Side-chain substitutions in a minibinder against TnpV

The target was the TnpV protein from Lachnospiraceae, possibly a single domain of it, and the binder was a helical miniprotein of 90 residues.

Target sequence: MYYPDLGLSEGTGYSIGKYGRLRRKYLQEERKEEDFRLFLNGELNEHLRRVDEACEQRMEVLIEQMMGRLGVTEQLKAENQMKWVGMTNNIRNLAEEIVVEEIVYQ

Starting binder sequence: MDFLAYFKKNLKKIKEMREEGISASVIKEEIIEIILKALRKANEDEYDYIIEKSEEGADQIDFDEENATEESRFQYQLGILEYLIEKLEE

In silico complex, binder last:
Amino acid sequence: MYYPDLGLSEGTGYSIGKYGRLRRKYLQEERKEEDFRLFLNGELNEHLRRVDEACEQRMEVLIEQMMGRLGVTEQLKAENQMKWVGMTNNIRNLAEEIVVEEIVYQ
Amino acid sequence: MDFLAYFKKNLKKIKEMREEGISASVIKEEIIEIILKALRKANEDEYDYIIEKSEEGADQIDFDEENATEESRFQYQLGILEYLIEKLEE
């Protein structure tokens, strides 16, 4: 069992996001000693929070770069919204694959 | 490995280190290594048992990760080790 993330730090509430949850799953499946060491040291939630933040920051950068490279612009959205949505979804999926490999699966 | 004997011997050593004035920072690292060493020597069933009981023990402890000190981390780890011993004695 792990401690629930109740967001008690400094009186503000926050939780572990999807990349932190993916990181915990990866640690439990592929890096058991590292997972347990973080757990025993009482640093597991902090680690997962840091992974969340790093992944979100990296996603933002990658999505912006890929949208620029592939011509996914406000003009495209105005001219063909369904194509814009499809391309944006594909870009997000590809960026996520890259970020997860670069940061979560380490 | 005789995990009960191993954990009890090391708990005694931890308490002696504490009485000698060794800092919580040093002692907490020793507790972590005690449990990890047991995990490295455990077979599959023993490994799962130690993990399960460590997590159960941690559930019994009101640990505030966001405001943790070296002393509260030490007490958290000590509590987990003591719980493991308690369950192995059953």

The site centered on a target helix bearing hydrophobic Phe36, Phe39 and Leu40 beside charged Lys32, Glu33 and Arg37. It continued through Asn41 and a turn at Gly42 into residues 43 to 46, with the loop around Tyr14 nearby.

All structures and effects on binding described here were computed, and none was measured. Each candidate carried several binder substitutions and was compared with the parent, the best design up to that point.

Candidate 1, p.Arg40Phe + p.Arg73Tyr, underperformed the starting design in silico. Binder Arg40 lost its salt bridge to target Glu33. Binder Arg73 had hydrogen-bonded to the backbone of target Asn41 and Gly42, whereas tyrosine only rested against Gly42. Both polar partnerships may have mattered.

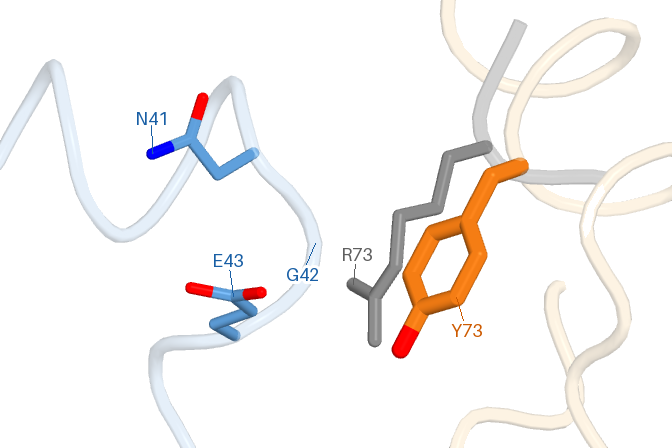
p.Arg73Tyr near target Asn41, Gly42 and Glu43, with the old side chain gray, the new one orange and target residues blue. Each close-up shows one of several predicted models, with close polar atoms joined by dashes; a bond that most other predictions lack is treated as absent in the text.

Candidate 2, p.Glu29Arg + p.Arg40Met + p.Tyr47Phe, also underperformed. Methionine could not replace the salt bridge to target Glu33, and phenylalanine lost the tyrosine's contact with target Lys32. Binder position 29 went from grazing target Asn41 to making no lasting contact.

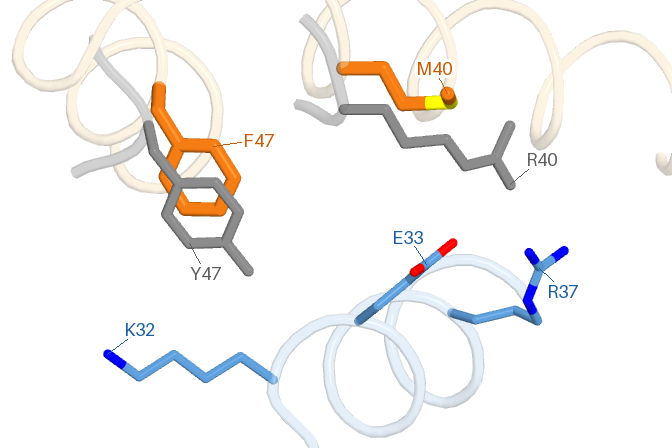
p.Arg40Met and p.Tyr47Phe with target Lys32, Glu33 and Arg37.

With p.Ile27Val + p.Asn43Asp + p.Glu52Asp, candidate 3 roughly matched the parent, which was retained. None of these binder positions held a steady contact before or after, which probably explained the tolerance.

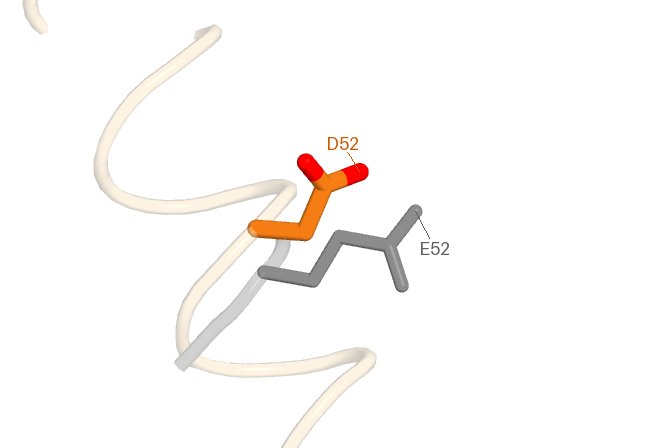
p.Glu52Asp, with no target residue close enough to be drawn.

Candidate 4 carried p.Lys28Tyr + p.Glu65Asp + p.Glu66Pro and underperformed in silico. The hydrogen bond from binder Lys28 to target Asn41 disappeared. Binder Glu65, in a loop, had hydrogen-bonded to target Asn45 and the backbone of Asn45 and Glu46, but aspartate made no stable contact. Its shorter reach could have been responsible, as could the stiffening effect of the neighboring proline, itself out of contact.

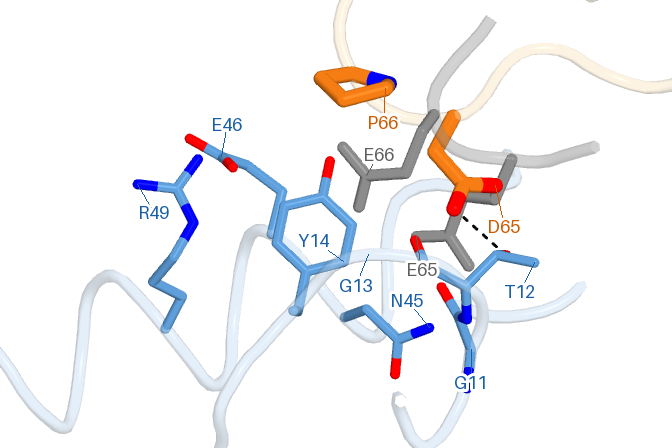
p.Glu65Asp and p.Glu66Pro near target Tyr14, Asn45 and Glu46.

Candidate 5, p.Ile32Trp + p.Glu65Val + p.Tyr76Ile, underperformed by a wide margin. Its placement on the target was too uncertain for new contacts to be read. In the parent, binder Ile32 lay against target Arg37, Leu40 and Asn41, where tryptophan may have been too bulky. Valine and isoleucine also lacked the hydrogen-bonding groups of binder Glu65 and Tyr76.

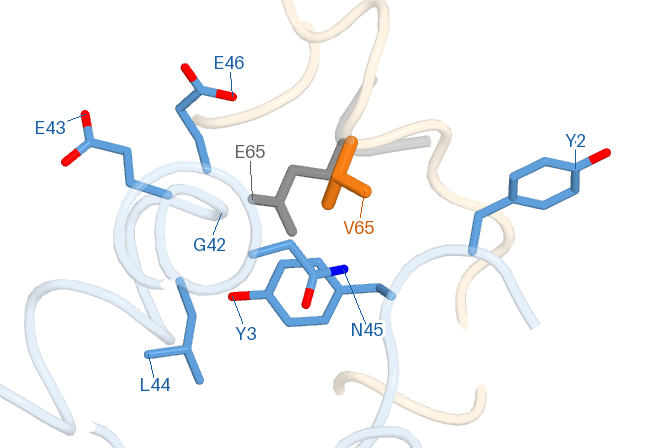
p.Glu65Val beside target residues Gly42 to Glu46.

Candidate 6, p.Ile51Val + p.Gln77Ser, outperformed the starting design in silico and became the parent. Valine kept the contact with target Phe36, while serine gave up the glutamine's hydrogen bond to the backbone of target Leu40. Binder Leu36 now reached target Phe36 and Leu40, so the smaller side chains may have let the hydrophobic surfaces settle together.

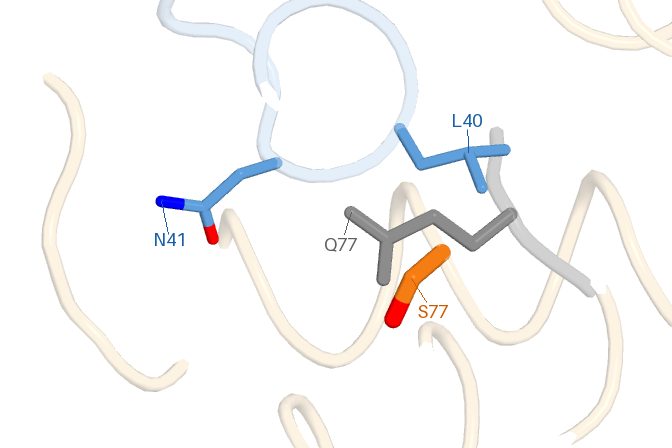
p.Gln77Ser with target Leu40 and Asn41.

Candidate 7, p.Leu39Trp + p.Glu65Asn, performed about level with this parent and was not kept. Tryptophan extended the leucine's contact with target Phe36 to Lys32 and Glu33, but asparagine lost the glutamate's hydrogen bonds around target Asn45. A gain and a loss may have canceled.

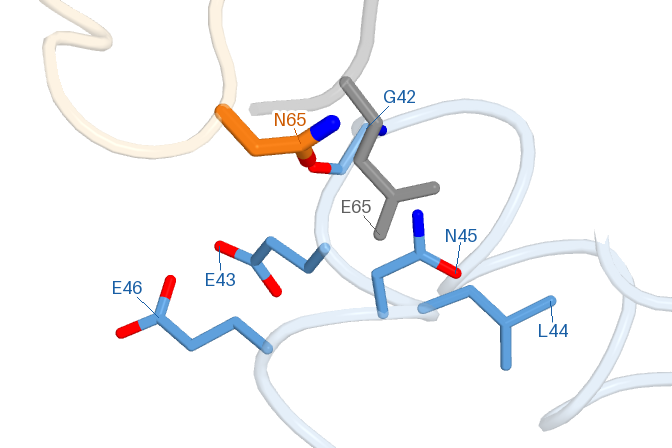
p.Glu65Asn beside target residues Gly42 to Glu46.

The combination p.Leu36Lys + p.Leu39Ile + p.Phe63Met left candidate 8 severely underperforming, with no reliable binding mode. Binder Leu36 had touched target Glu33, Phe36, Arg37 and Leu40, and a positive charge there was plausibly costly. Binder Leu39 had met target Phe36 and binder Phe63 had met target Gly42, so those changes could also have contributed.

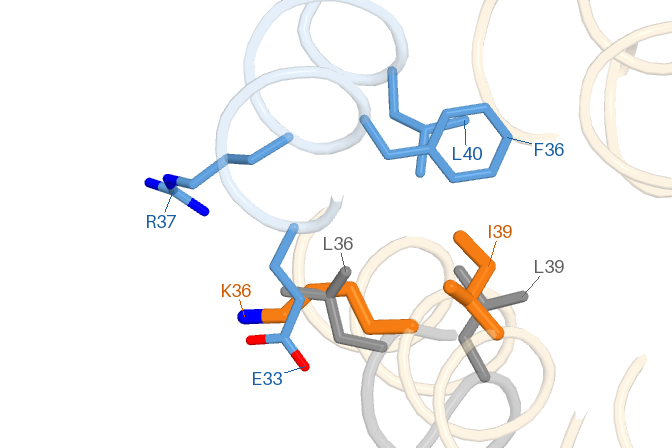
p.Leu36Lys and p.Leu39Ile with target Glu33, Phe36, Arg37 and Leu40.

Candidate 9, p.Ser77Gln + p.Glu86Lys, underperformed in silico. Glutamine restored the hydrogen bond to the backbone of target Leu40, yet binder Leu36 lost its contact with target Phe36. Since binder position 86 lay away from the interface, this suggested, without proving, that serine suited position 77 better. An extra hydrogen bond need not pay if packing suffers.

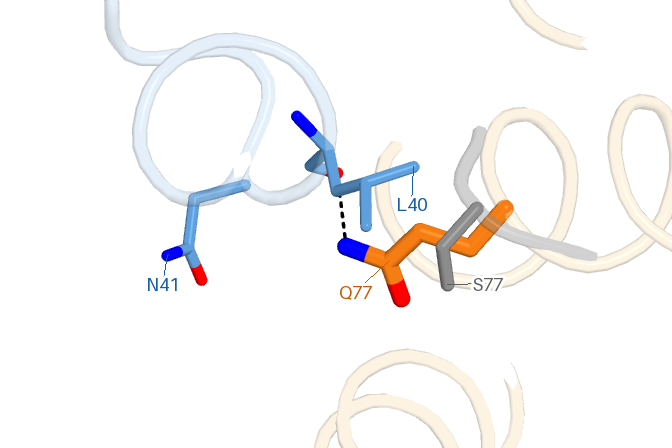
p.Ser77Gln with target Leu40 and Asn41.

Candidate 10, p.Ile32Val + p.Glu66Lys + p.Tyr76Arg, outperformed the parent and replaced it. Arginine exchanged the tyrosine's packing on target Leu40, Asn41 and Gly42 for hydrogen bonds to the backbone of Phe39 and Leu40. Carbonyls at the end of a helix are often exposed and make good partners for arginine. Valine preserved contact with target Leu40 and Asn41, lysine reached target Tyr14, and binder Glu65 gained a hydrogen bond to the backbone of target Leu44. No single substitution could be credited.

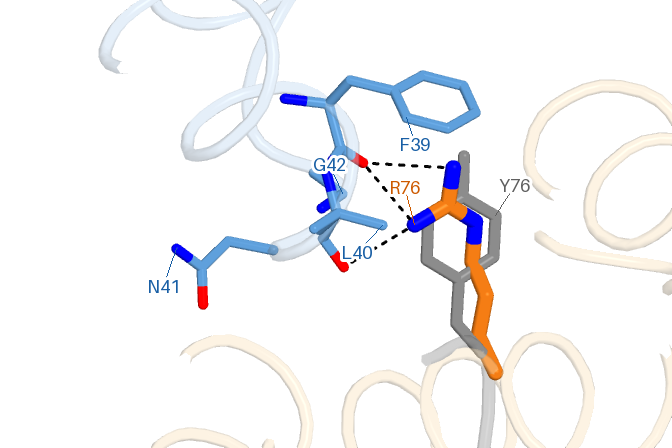
p.Tyr76Arg with target Phe39, Leu40, Asn41 and Gly42.

Against this parent, candidate 11, p.Ile31Leu + p.Val51Met + p.Lys66Glu, underperformed. Methionine still touched target Phe36, glutamate still touched target Tyr14, and binder position 31 remained out of contact. Binder Glu65 lost its own contact with Tyr14, but the contacts offered no clear explanation.

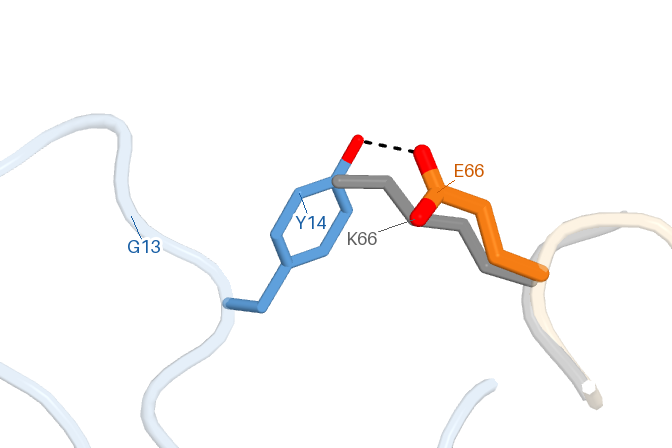
p.Lys66Glu with target Gly13 and Tyr14.

Candidate 12, p.Ile27Thr + p.Val32Ile + p.Ile35Val, greatly underperformed in silico. Binder position 32 lost target Leu40, position 35 added target Phe36, and position 27 stayed clear of the target. Binder Arg73, though unchanged, lost its hydrogen bonds to target Asn41 and Gly42. Small changes in the hydrophobic center may thus have disturbed a polar anchor elsewhere.

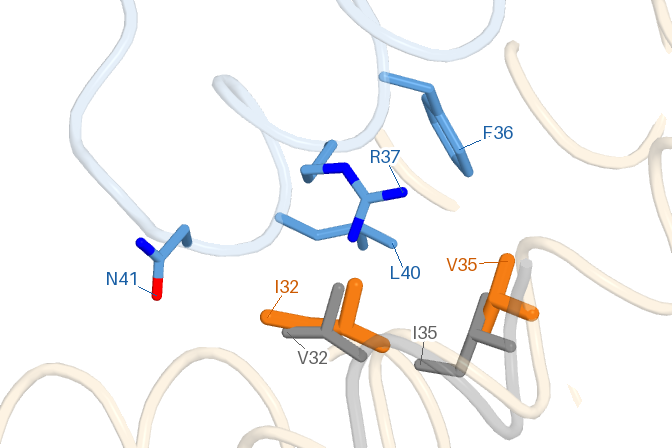
p.Val32Ile and p.Ile35Val with target Phe36, Arg37, Leu40 and Asn41.

For candidate 13, p.Glu33Pro + p.Glu55Asp + p.Glu65Pro, the computed underperformance was again large. Proline at binder position 33 removed a salt bridge to target Arg37 and probably strained the helix. Aspartate only brushed target Phe39, against which glutamate had packed. Proline at binder position 65 touched target Thr12 and Asn45 but made none of the glutamate's hydrogen bonds.

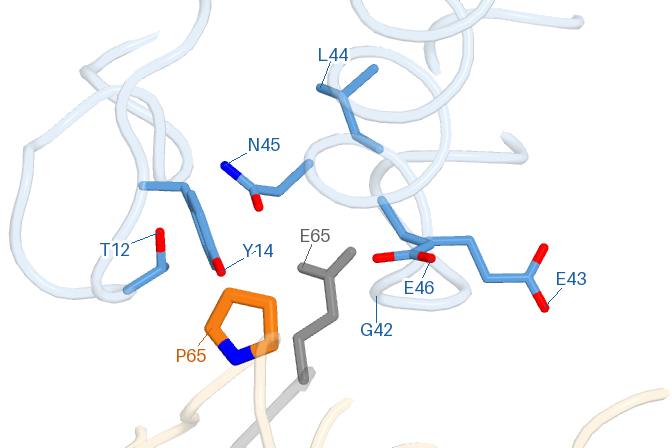
p.Glu65Pro near target Thr12, Tyr14 and residues Gly42 to Glu46.

Candidate 14, p.Lys28Thr + p.Arg40Asn + p.Arg76Ser, underperformed the parent. Each long basic side chain gave way to a short neutral one, and the bonds to target Asn41, Glu33 and the Phe39 and Leu40 backbone were lost, respectively. Reach as well as charge seemed to matter.

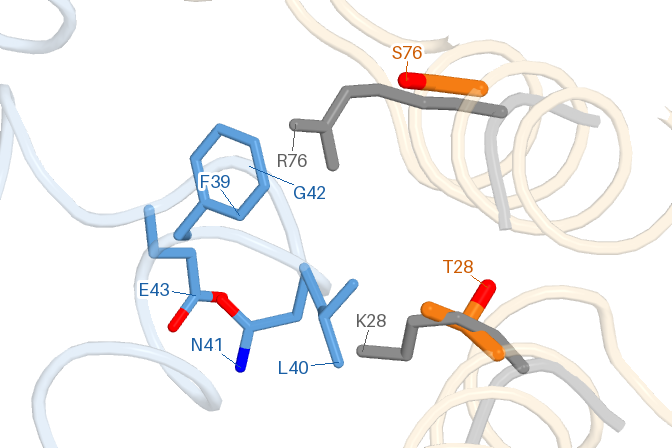
p.Arg76Ser and p.Lys28Thr with target residues Phe39 to Glu43.

Candidate 15, p.Glu44Lys + p.Glu89Ala, left predicted binding essentially unchanged, and the parent stayed. Neither binder position engaged the target before or after, so their charges apparently mattered little.

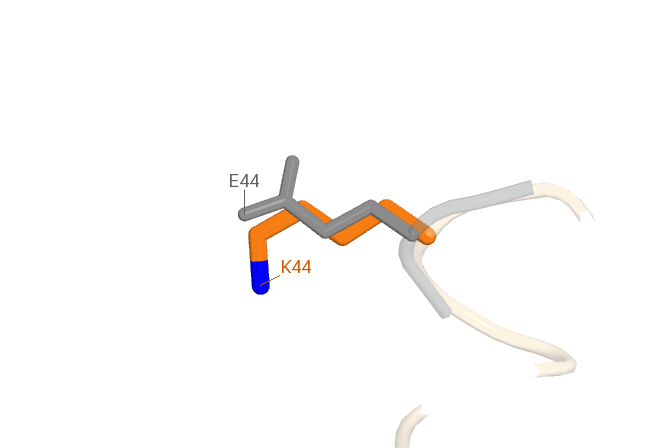
p.Glu44Lys, with no target residue near enough to be drawn.

Candidate 16, p.Tyr47Gln + p.Arg73Tyr + p.Ser77Phe, underperformed heavily in silico. Tyrosine kept the backbone hydrogen bond to target Asn41 but not to Gly42, and binder position 47 remained marginal to target Lys32. Phenylalanine pressed against target Leu40 and Asn41, the binder shifted, and its Ile35 and Leu36 both lost Leu40. Bulk at position 77 may have pried them away.

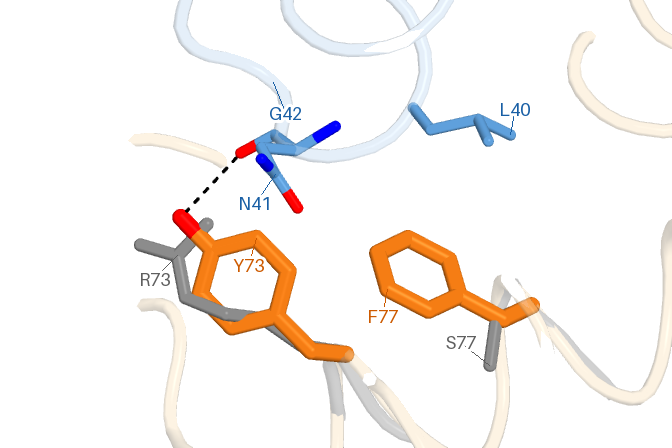
p.Arg73Tyr and p.Ser77Phe with target Leu40, Asn41 and Gly42, the old binder overlaid on the new pose.

With p.Leu36Ala + p.Arg40Asn + p.Arg73Lys, candidate 17 underperformed. Alanine surrendered nearly all of the leucine's packing, and asparagine lost the salt bridge to target Glu33. Lysine traded the arginine's backbone hydrogen bonds for salt bridges to target Glu43 and Glu46, which apparently did not make up for the combined losses.

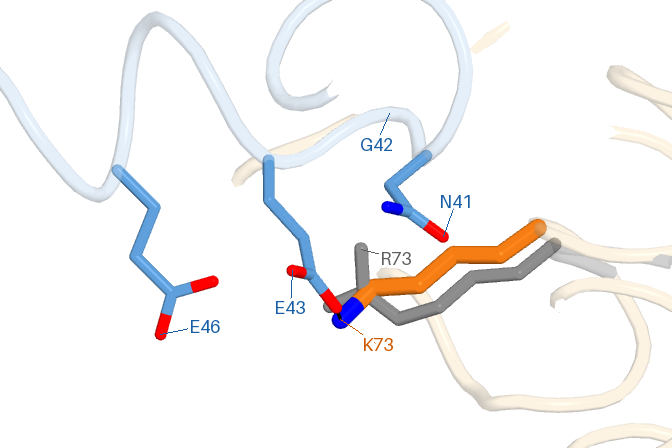
p.Arg73Lys with target Asn41, Gly42, Glu43 and Glu46.

The best design overall was candidate 10, which differed from the start by p.Ile32Val + p.Ile51Val + p.Glu66Lys + p.Tyr76Arg + p.Gln77Ser. It far outperformed the starting design in silico, and its interface was predicted with confidence.

Final binder sequence: MDFLAYFKKNLKKIKEMREEGISASVIKEEIVEIILKALRKANEDEYDYIVEKSEEGADQIDFDEKNATEESRFQRSLGILEYLIEKLEE

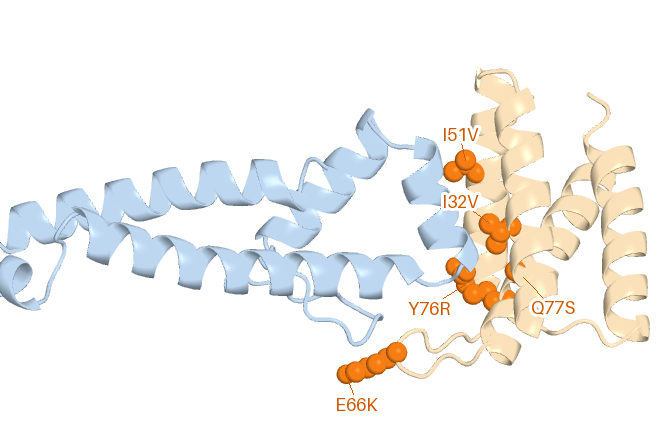
The whole final complex, with the target pale blue, the binder pale orange and side chains that differ from the start as orange spheres.

The predictions favored a snug hydrophobic center over target Phe36 and Leu40, made by binder Val32, Ile35, Leu36, Leu39, Val51 and Ile80, with a small residue at position 77. Around it they favored long polar side chains. Binder Arg73 and Arg76 bonded to the target backbone from Phe39 to Gly42, and binder Glu65 to the backbone from Leu44 to Glu46. Binder Lys28, Glu33 and Arg40 paired with target Asn41, Arg37 and Glu33, respectively.

Because substitutions always came in groups, the lesson for any one position remained an inference. The predictions generally disfavored shortening the polar anchors, replacing them with aromatic residues or proline, placing charge or alanine at binder position 36, and adding bulk at positions 32 and 77.